Biochemist: The target is a STAS/SEC14 domain-containing protein from an unclassified Sphingomonas.

Target sequence: MNGTFDIVVDADRDLVVMRLAGFFDADTLGRFLAARAVAARQLRCGPNRHLSLTDISAISIQAQDMVAAFGAVLADPSFRSRRLAFVVATSLARVQLRRALGRRIDHDVAFFTDHAAAMRWLLTADARQVAA

Starting antibody Fv, numbered sequentially along each chain: VH: EVQLQESGPSLVKPSQTLSLTCSVTGDSITDGYWSWIRKFPGNKLEYMGYILYDGDTYYHPSLKSRISITRDTSKNQYYLQLNSVTTEDTATYYCARGNFDYWGQGTSVTVSS VL: DIVLTQSPATLSVTPGDSVSLSCRASQSIFNFLHWYQQKSHESPRLLIKYASQSLSGIPSRFSGSGSGTDFTLSINSVETEDFGMYFCQQALFLPKTFGGGTKLEIK

Structure prediction before any mutation:
């Protein structure tokens, strides 16, 4: 039941893949965010240009203060990615995420129950498009 | 090296609009986010808001009815407008890169009739 | 808004003394606490980020500790160039907020 996280960076794709599981407390959230900051140094793109996949299919229901902290993290521009895919196990988790995301205007967020589908959506030609 | 420089009037009359410019060199304002902070007499710091790399903004709730942050990406500048100023808006105004690792030198603004 | 309370308001010391400055948050901000130094007529200078992370170009006599609501900036063997204002800042919740500052002055 303890909170755990895993962070993998694919620098060739400008992609960060994160998995969060269990119950997070303050120490675990702090360690996660520190680990994410270290992992983000592997990215070659400029700030906020990366793709992000966040798999929370194994996450437990969190205490209200932790929900508020996750909401604050999602709202902070320092953590914003160009596109964000969530992998969720339940419609309840999806509803809670939609509420947390209502603190920022972000139209490049999508929800999936399947990791492969999330990855395909992130890696579409539009996500990797050469705009110039 | 990243440098930020504020410019604008040092004296503004009550009820007028305060307009400031932040000129950025050594980085692009189309990356990350860019902030305005002010320091009141008595050393009180207030975070005013930011403009994101894509032009979206955040404003402090106490200012949201009177503040506007805009940008000109071709000049690599972003701007502060604060409407309907009072003497309580007298402060030193700073622009800063989003993680506050680079600050402008600050510009002192007095609101006085 | 998250209130940050810094203490003491003023700290008078002799060069060579070691000191600790306190910052207390009104609710948990985890490790999202930054420390700044501001000398007269200068811009704030980032000293410590995320409660305890060192920065290039900052003397090693500066260190930070704490998490949650209680944070400390420590200065080992204060030098004459260290006198000035010190602010803490929380970086988790919007609006971001600053403490009222601690003035470090010569005794």
């Amino acid at each position: 039941m303890n909170g755990t996280f895993d962070i993998v960076v694919d620098a060739d794709r400008d992609l960060v893949v994160m998995r969060l599981a269990g119950f997070f407390d303050a120490d675990t959230l702090g360690r996660f965010l520190a680990a994410r900051a270290v992992a983000a140094r592997q990215l070659r793109c400029g700030p906020n240009r990366h793709l992000s996949l966040t798999d929370i299919s194994a996450i437990s229901i969190q205490a209200q203060d932790m929900v508020a902290a996750f909401g604050a993290v999602l709202a902070d521009p320092s953590f914003r990615s160009r596109r964000l895919a969530f992998v969720v196990a339940t419609s309840l988790a999806r509803v809670q995420l939609r509420r947390a995301l209502g603190r920022r205007i972000d139209h490049d967020v999508a929800f999936f129950t399947d990791h492969a589908a999330a990855m395909r959506w992130l890696l579409t030609a539009d996500a990797r498009q050469v705009a110039a | 090296e990243v440098q930020l420089q504020e410019s604008g009037p040092s004296l503004v009359k009550p009820s007028q609009t305060l307009s400031l410019t932040c000129s950025v060199t050594g980085d692009s304002i189309t990356d990350g986010y860019w902030s305005w902070i002010r320091k009141f007499p008595g050393n009180k710091l207030e975070y005013m808001g930011y403009i994101l790399y894509d032009g979206d903004t955040y404003y402090h709730p106490s200012l949201k009815s009177r503040i506007s942050i805009t940008r000109d990406t071709s000049k690599n500048q972003y701007y502060l407008q604060l409407n309907s100023v009072t003497t309580e808006d007298t402060a030193t105004y700073y622009c800063a890169r989003g993680n506050f690792d680079y600050w402008g030198q600050g510009t002192s603004v007095t609101v006085s009739s | 808004d998250i209130v940050l309370t810094q203490s003491p308001a003023t700290l008078s010391v002799t060069p060579g003394d070691s000191v600790s400055l306190s910052c207390r948050a009104s609710q948990s901000i985890f490790n999202f606490l930054h420390w700044y130094q501001q000398k007269s007529h200068e811009s704030p200078r980032l000293l410590i980020k995320y409660a305890s992370q060192s920065l290039s170009g900052i003397p090693s006599r500066f260190s930070g500790s704490g998490s949650g609501t209680d944070f400390t900036l420590s200065i080992n063997s204060v030098e004459t160039e260290d006198f000035g204002m010190y602010f803490c800042q929380q970086a988790l919740f919007l609006p971001k907020t600053f403490g009222g500052g601690t003035k470090l002055e010569i005794k």

Structural biologist: Every structure and binding outcome here is a computer prediction, not a measurement.

Biochemist: The first candidate is HC Y33G/LC F30A. What do those residues touch?

Structural biologist: HC Y33 lies against the target's P77 and S78, hydrogen bonding to S78; LC F30 covers the target's A26, M66 and A69. The candidate is a far poorer predicted binder, with no reliable placement. Stripping both rings probably costs too much packing, though I can't apportion the blame.

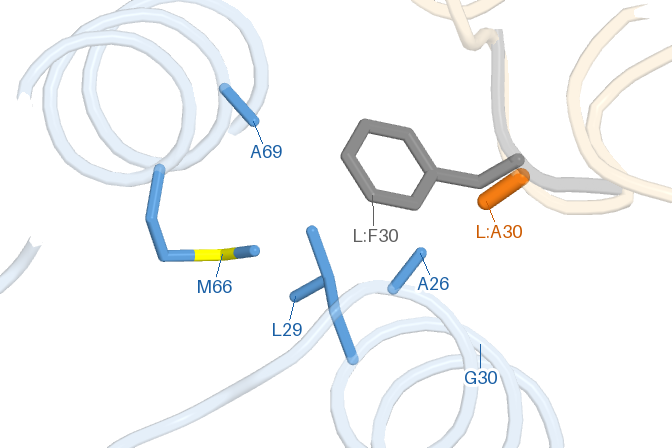
LC F30A overlaid on the earlier pose near A26, M66 and A69, with the old side chain gray, the new orange and target residues blue. Dashes in these pictures mark polar contacts in a single prediction; the discussion ignores those that don't recur across predictions.

Biochemist: What about HC Y50K?

Structural biologist: HC Y50 rests on the target's P77. The model makes this candidate much less likely to bind and finds no convincing pose. Aromatic rings pack well against proline, and flexible, charged lysine is presumably a poor substitute.

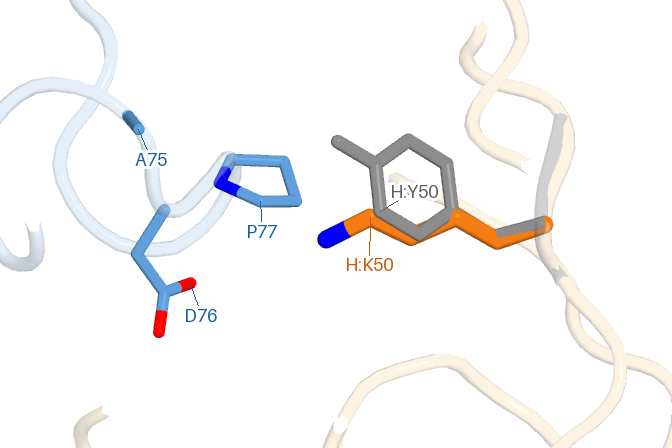
HC Y50K overlaid on the earlier pose beside the target's A75, D76 and P77.

Biochemist: And HC L52F?

Structural biologist: The leucine, in CDR-H2, contacts the target's P77 and R80. This swap is computed to be favorable, giving a new incumbent. Phenylalanine keeps those partners and reaches N48, while HC G32 gains a backbone hydrogen bond with the target's P47 and HC Y53 meets its R49. The broader ring may seat the heavy chain better against that loop.

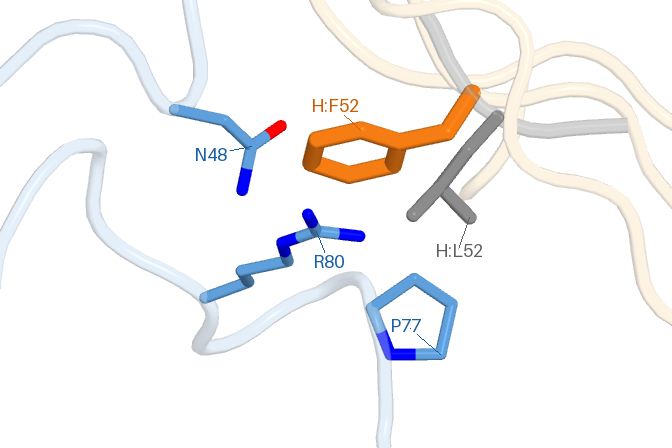
HC L52F with the target's N48, P77 and R80.

Biochemist: How does HC Y53Q/LC F93L fare?

Structural biologist: HC Y53 leans on the target's N48 and R49 and hydrogen bonds to the N48 backbone; LC F93 touches the target's A72. The pair is computed to be strongly unfavorable. Glutamine retains N48 but loses R49, and the HC G32 backbone bond disappears. LC L93 still meets A72, and LC L94 picks up the target's A75. I suspect the missing tyrosine, but the swaps aren't separated.

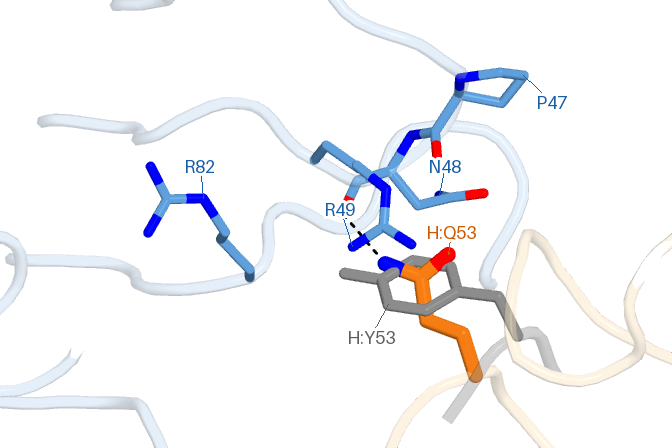
HC Y53Q among the target's P47, N48, R49 and R82.

Biochemist: Then HC Y53S alone?

Structural biologist: That removes the same ring from the target's N48 and R49, and makes a much poorer predicted binder. Serine finds no lasting contact, and the HC G32 bond goes again. Tyrosine's reach and flat face seem to brace this loop contact.

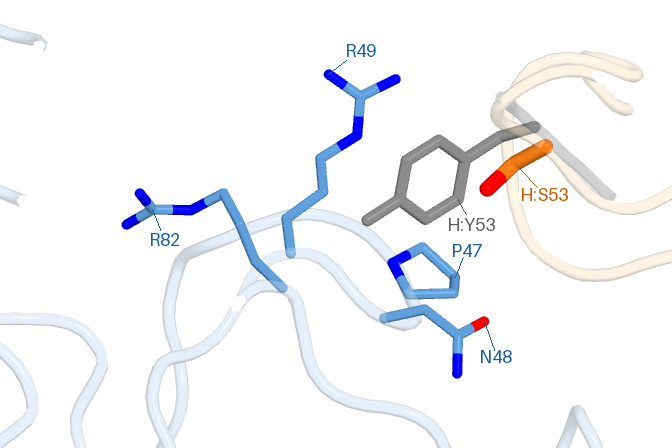
HC Y53S beside the target's P47, N48, R49 and R82.

Biochemist: What happens with HC F52W/LC F32E?

Structural biologist: HC F52 sits against the target's N48, P77 and R80, and LC F32 against its L29, L33 and V73. By the model, binding becomes far less likely, and no dependable pose emerges. Tryptophan could be too bulky, or glutamate could be costly to bury in that hydrophobic patch.

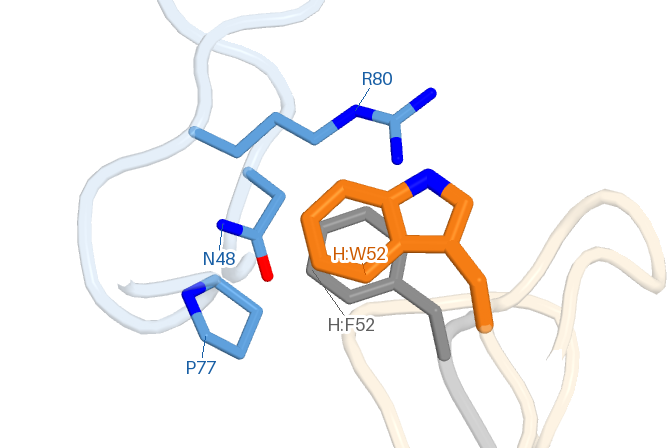
HC F52W with the target's N48, P77 and R80.

Biochemist: And HC Y50S/LC N31S?

Structural biologist: HC Y50 covers the target's P77, whereas LC N31 only grazes its A26 and G30. The result is a far poorer predicted binder with an uncertain placement. Losing the ring over P77 could suffice, as the lysine swap suggests, so this says little about LC N31.

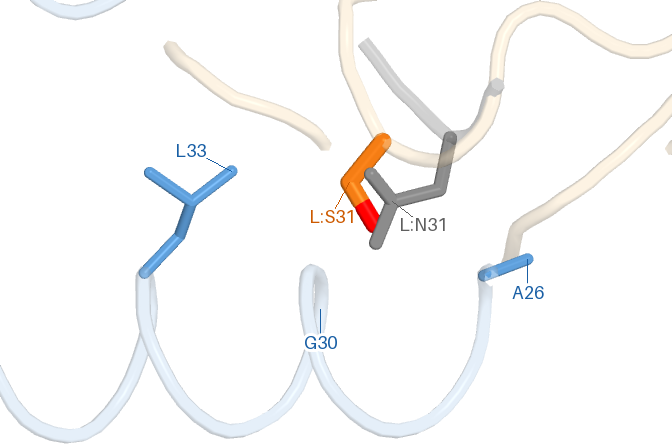
LC N31S near the target's A26, G30 and L33.

Biochemist: What does LC F30Y do?

Structural biologist: The phenylalanine currently contacts the target's A26, D65, M66 and A69. Predicted binding is essentially unchanged, so the incumbent stays. Tyrosine trades D65 for L29 and keeps the rest; apparently the ring matters more than the hydroxyl.

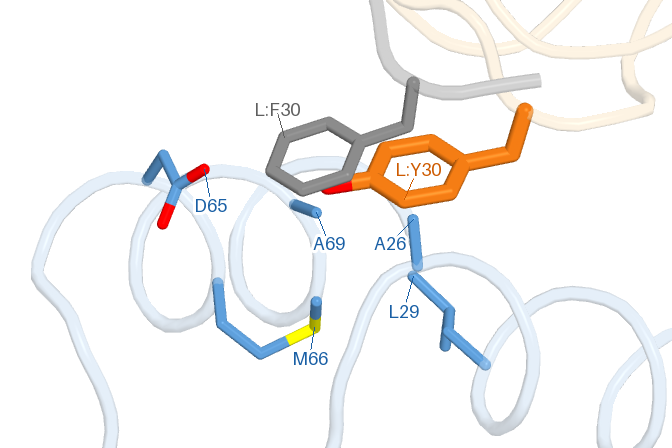
LC F30Y among the target's A26, L29, D65, M66 and A69.

Biochemist: How about HC T30D/HC N99E?

Structural biologist: HC T30 hydrogen bonds through its backbone to the target's R49, while HC N99, in CDR-H3, has no consistent partner. This candidate is more likely to bind, by the model, and becomes the incumbent. Aspartate keeps the backbone bond and adds a salt bridge to R49. The longer glutamate reaches the target's S78, packing and hydrogen bonding there. Either could explain the gain.

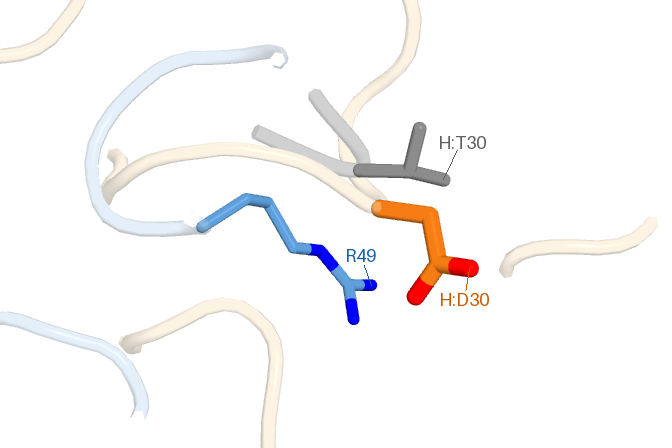
HC T30D beside the target's R49.

Biochemist: And HC Y50A/LC F30R?

Structural biologist: Those rings cover the target's P77 and its patch of A26, L29, D65, M66 and A69, respectively. Replacing them is computed to be highly unfavorable, leaving no trustworthy pose. P77 again loses its aromatic partner, and arginine may also suit the mostly nonpolar patch badly.

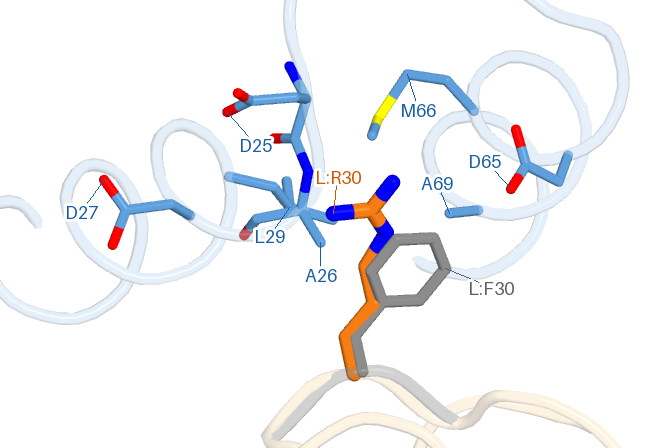
LC F30R overlaid on the earlier pose near the target's A26, L29, D65, M66 and A69.

Biochemist: What about LC F30Y/LC F32A?

Structural biologist: LC F30 occupies that same patch, and LC F32 now contacts the target's L33, V73 and F79. Together the swaps give a better predicted binder, which takes over as incumbent. Tyrosine keeps the patch except D65, and alanine merely brushes L33. However, LC N31 now packs against the target's G30 and hydrogen bonds to its backbone, and LC Y50 settles on L33. Removing bulk may let these neighbors approach the helix.

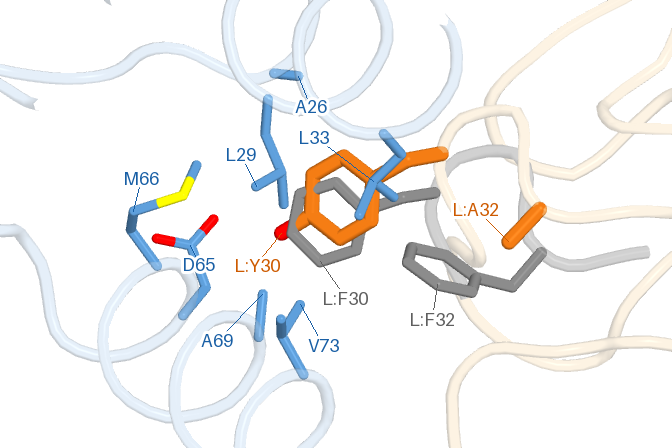
LC F30Y/LC F32A with the target's A26, L29, L33, M66, A69 and V73.

Biochemist: Suppose we revert with LC Y30F?

Structural biologist: The tyrosine touches the target's A26, L29, M66 and A69. Reverting is computed to be about neutral, and the incumbent keeps tyrosine. Phenylalanine makes the same contacts, which points to LC F32A as the source of the preceding gain.

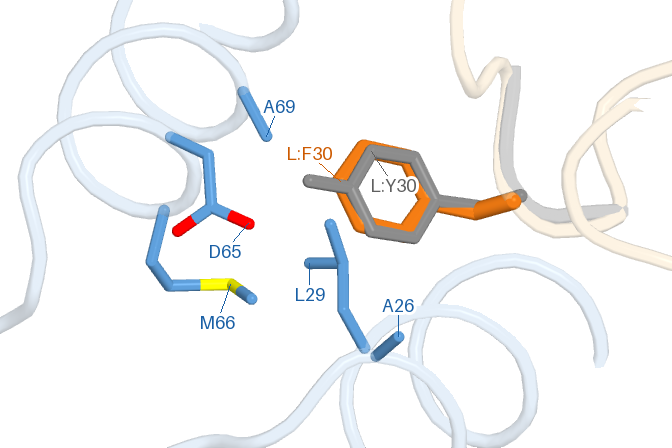
LC Y30F among the target's A26, L29, D65, M66 and A69.

Biochemist: And HC Y33E?

Structural biologist: HC Y33 still packs against the target's P77 and S78, hydrogen bonding to the serine. The model rates the candidate much less likely to bind. Glutamate keeps P77, loses S78 and lands near the target's D76, and HC D30 loses its salt bridge. Charge repulsion probably compounds the loss of the ring.

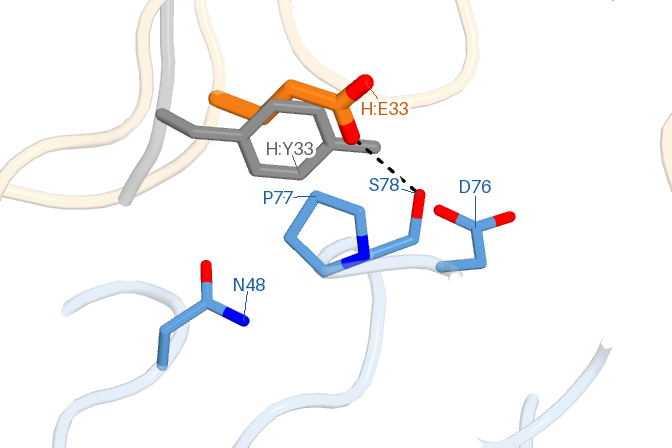
HC Y33E near the target's N48, D76, P77 and S78.

Biochemist: How does LC N31D/LC A91L come out?

Structural biologist: LC N31 packs on the target's G30 and bonds to its backbone; LC A91 scarcely reaches the target's D76. This is a much poorer predicted binder. Aspartate stays against G30 but loses the hydrogen bond, plausibly because it lacks asparagine's amide donor. Leucine gains nothing at D76. The HC D30 salt bridge and HC E99 packing also vanish, suggesting a wider shift that I can't assign to either swap.

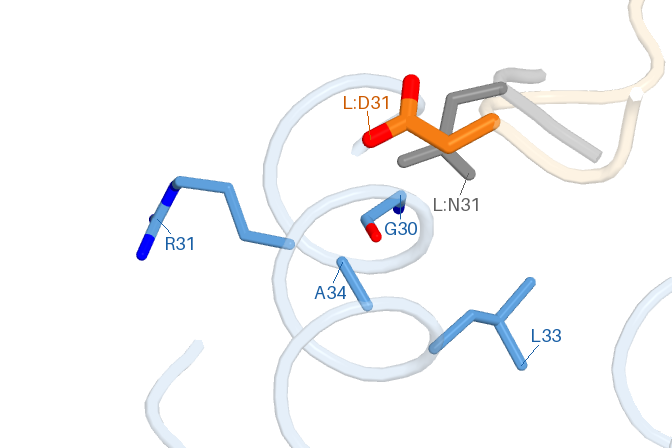
LC N31D beside the target's G30, R31, L33 and A34.

Biochemist: And HC D30T?

Structural biologist: The aspartate holds the target's R49 through a salt bridge and a backbone hydrogen bond. The swap leaves predicted binding about level, so the incumbent stands. Threonine retains only the backbone bond. The bridge thus looks dispensable, perhaps because HC D31 already pairs with R49, and HC N99E probably drove the earlier gain.

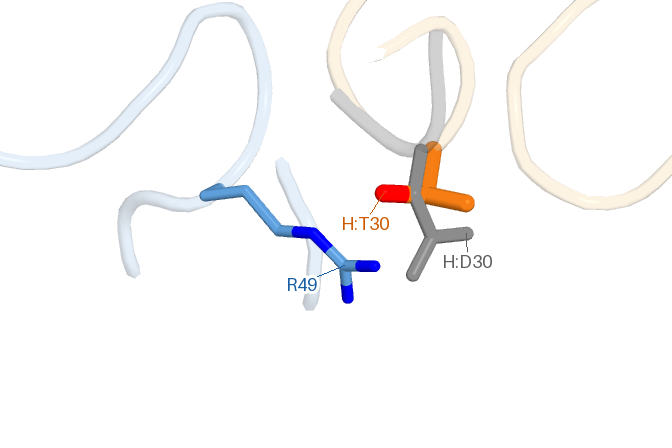
HC D30T beside the target's R49.

Biochemist: Which design is best overall?

Structural biologist: The incumbent, carrying HC T30D/HC L52F/HC N99E/LC F30Y/LC F32A. It is a far better predicted binder than the start, with a confidently modelled interface.

Final sequence: VH: EVQLQESGPSLVKPSQTLSLTCSVTGDSIDDGYWSWIRKFPGNKLEYMGYIFYDGDTYYHPSLKSRISITRDTSKNQYYLQLNSVTTEDTATYYCARGEFDYWGQGTSVTVSS VL: DIVLTQSPATLSVTPGDSVSLSCRASQSIYNALHWYQQKSHESPRLLIKYASQSLSGIPSRFSGSGSGTDFTLSINSVETEDFGMYFCQQALFLPKTFGGGTKLEIK

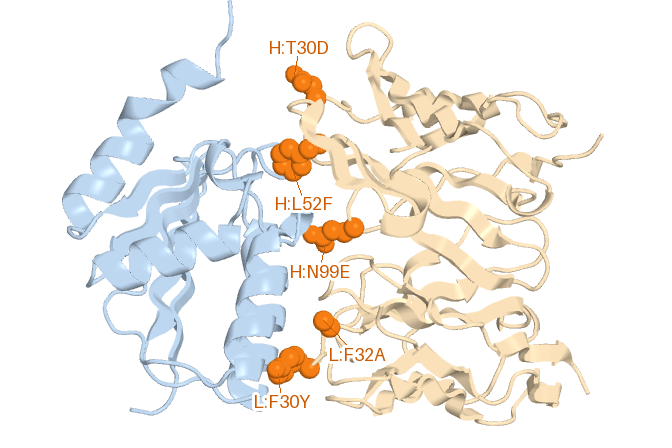
The whole final complex, target pale blue and binder pale orange, with side chains that differ from the start as orange spheres.

Biochemist: So what does this target want?

Structural biologist: On the heavy chain, the predictions favor aromatic rings: HC Y33 and HC Y50 over the target's P77, HC F52 against its N48 and R80, and HC Y53 along its N48 and R49. They also favor glutamate at HC 99, reaching the target's S78. HC D31 pairs with the target's R49, HC D54 and HC D56 with its R80, and LC K96 with its D76, though no swap tests those bridges.

On the light chain, they favor either phenylalanine or tyrosine at LC 30 and a small residue at LC 32, apparently letting LC N31 and LC Y50 meet the target's helix at G30 and L33. They disfavor shrinking the heavy-chain tyrosines or replacing them with charges, including an acid near the target's D76. Charges at LC 30 to 32 and tryptophan at HC 52 also look risky, though that evidence comes only from paired swaps.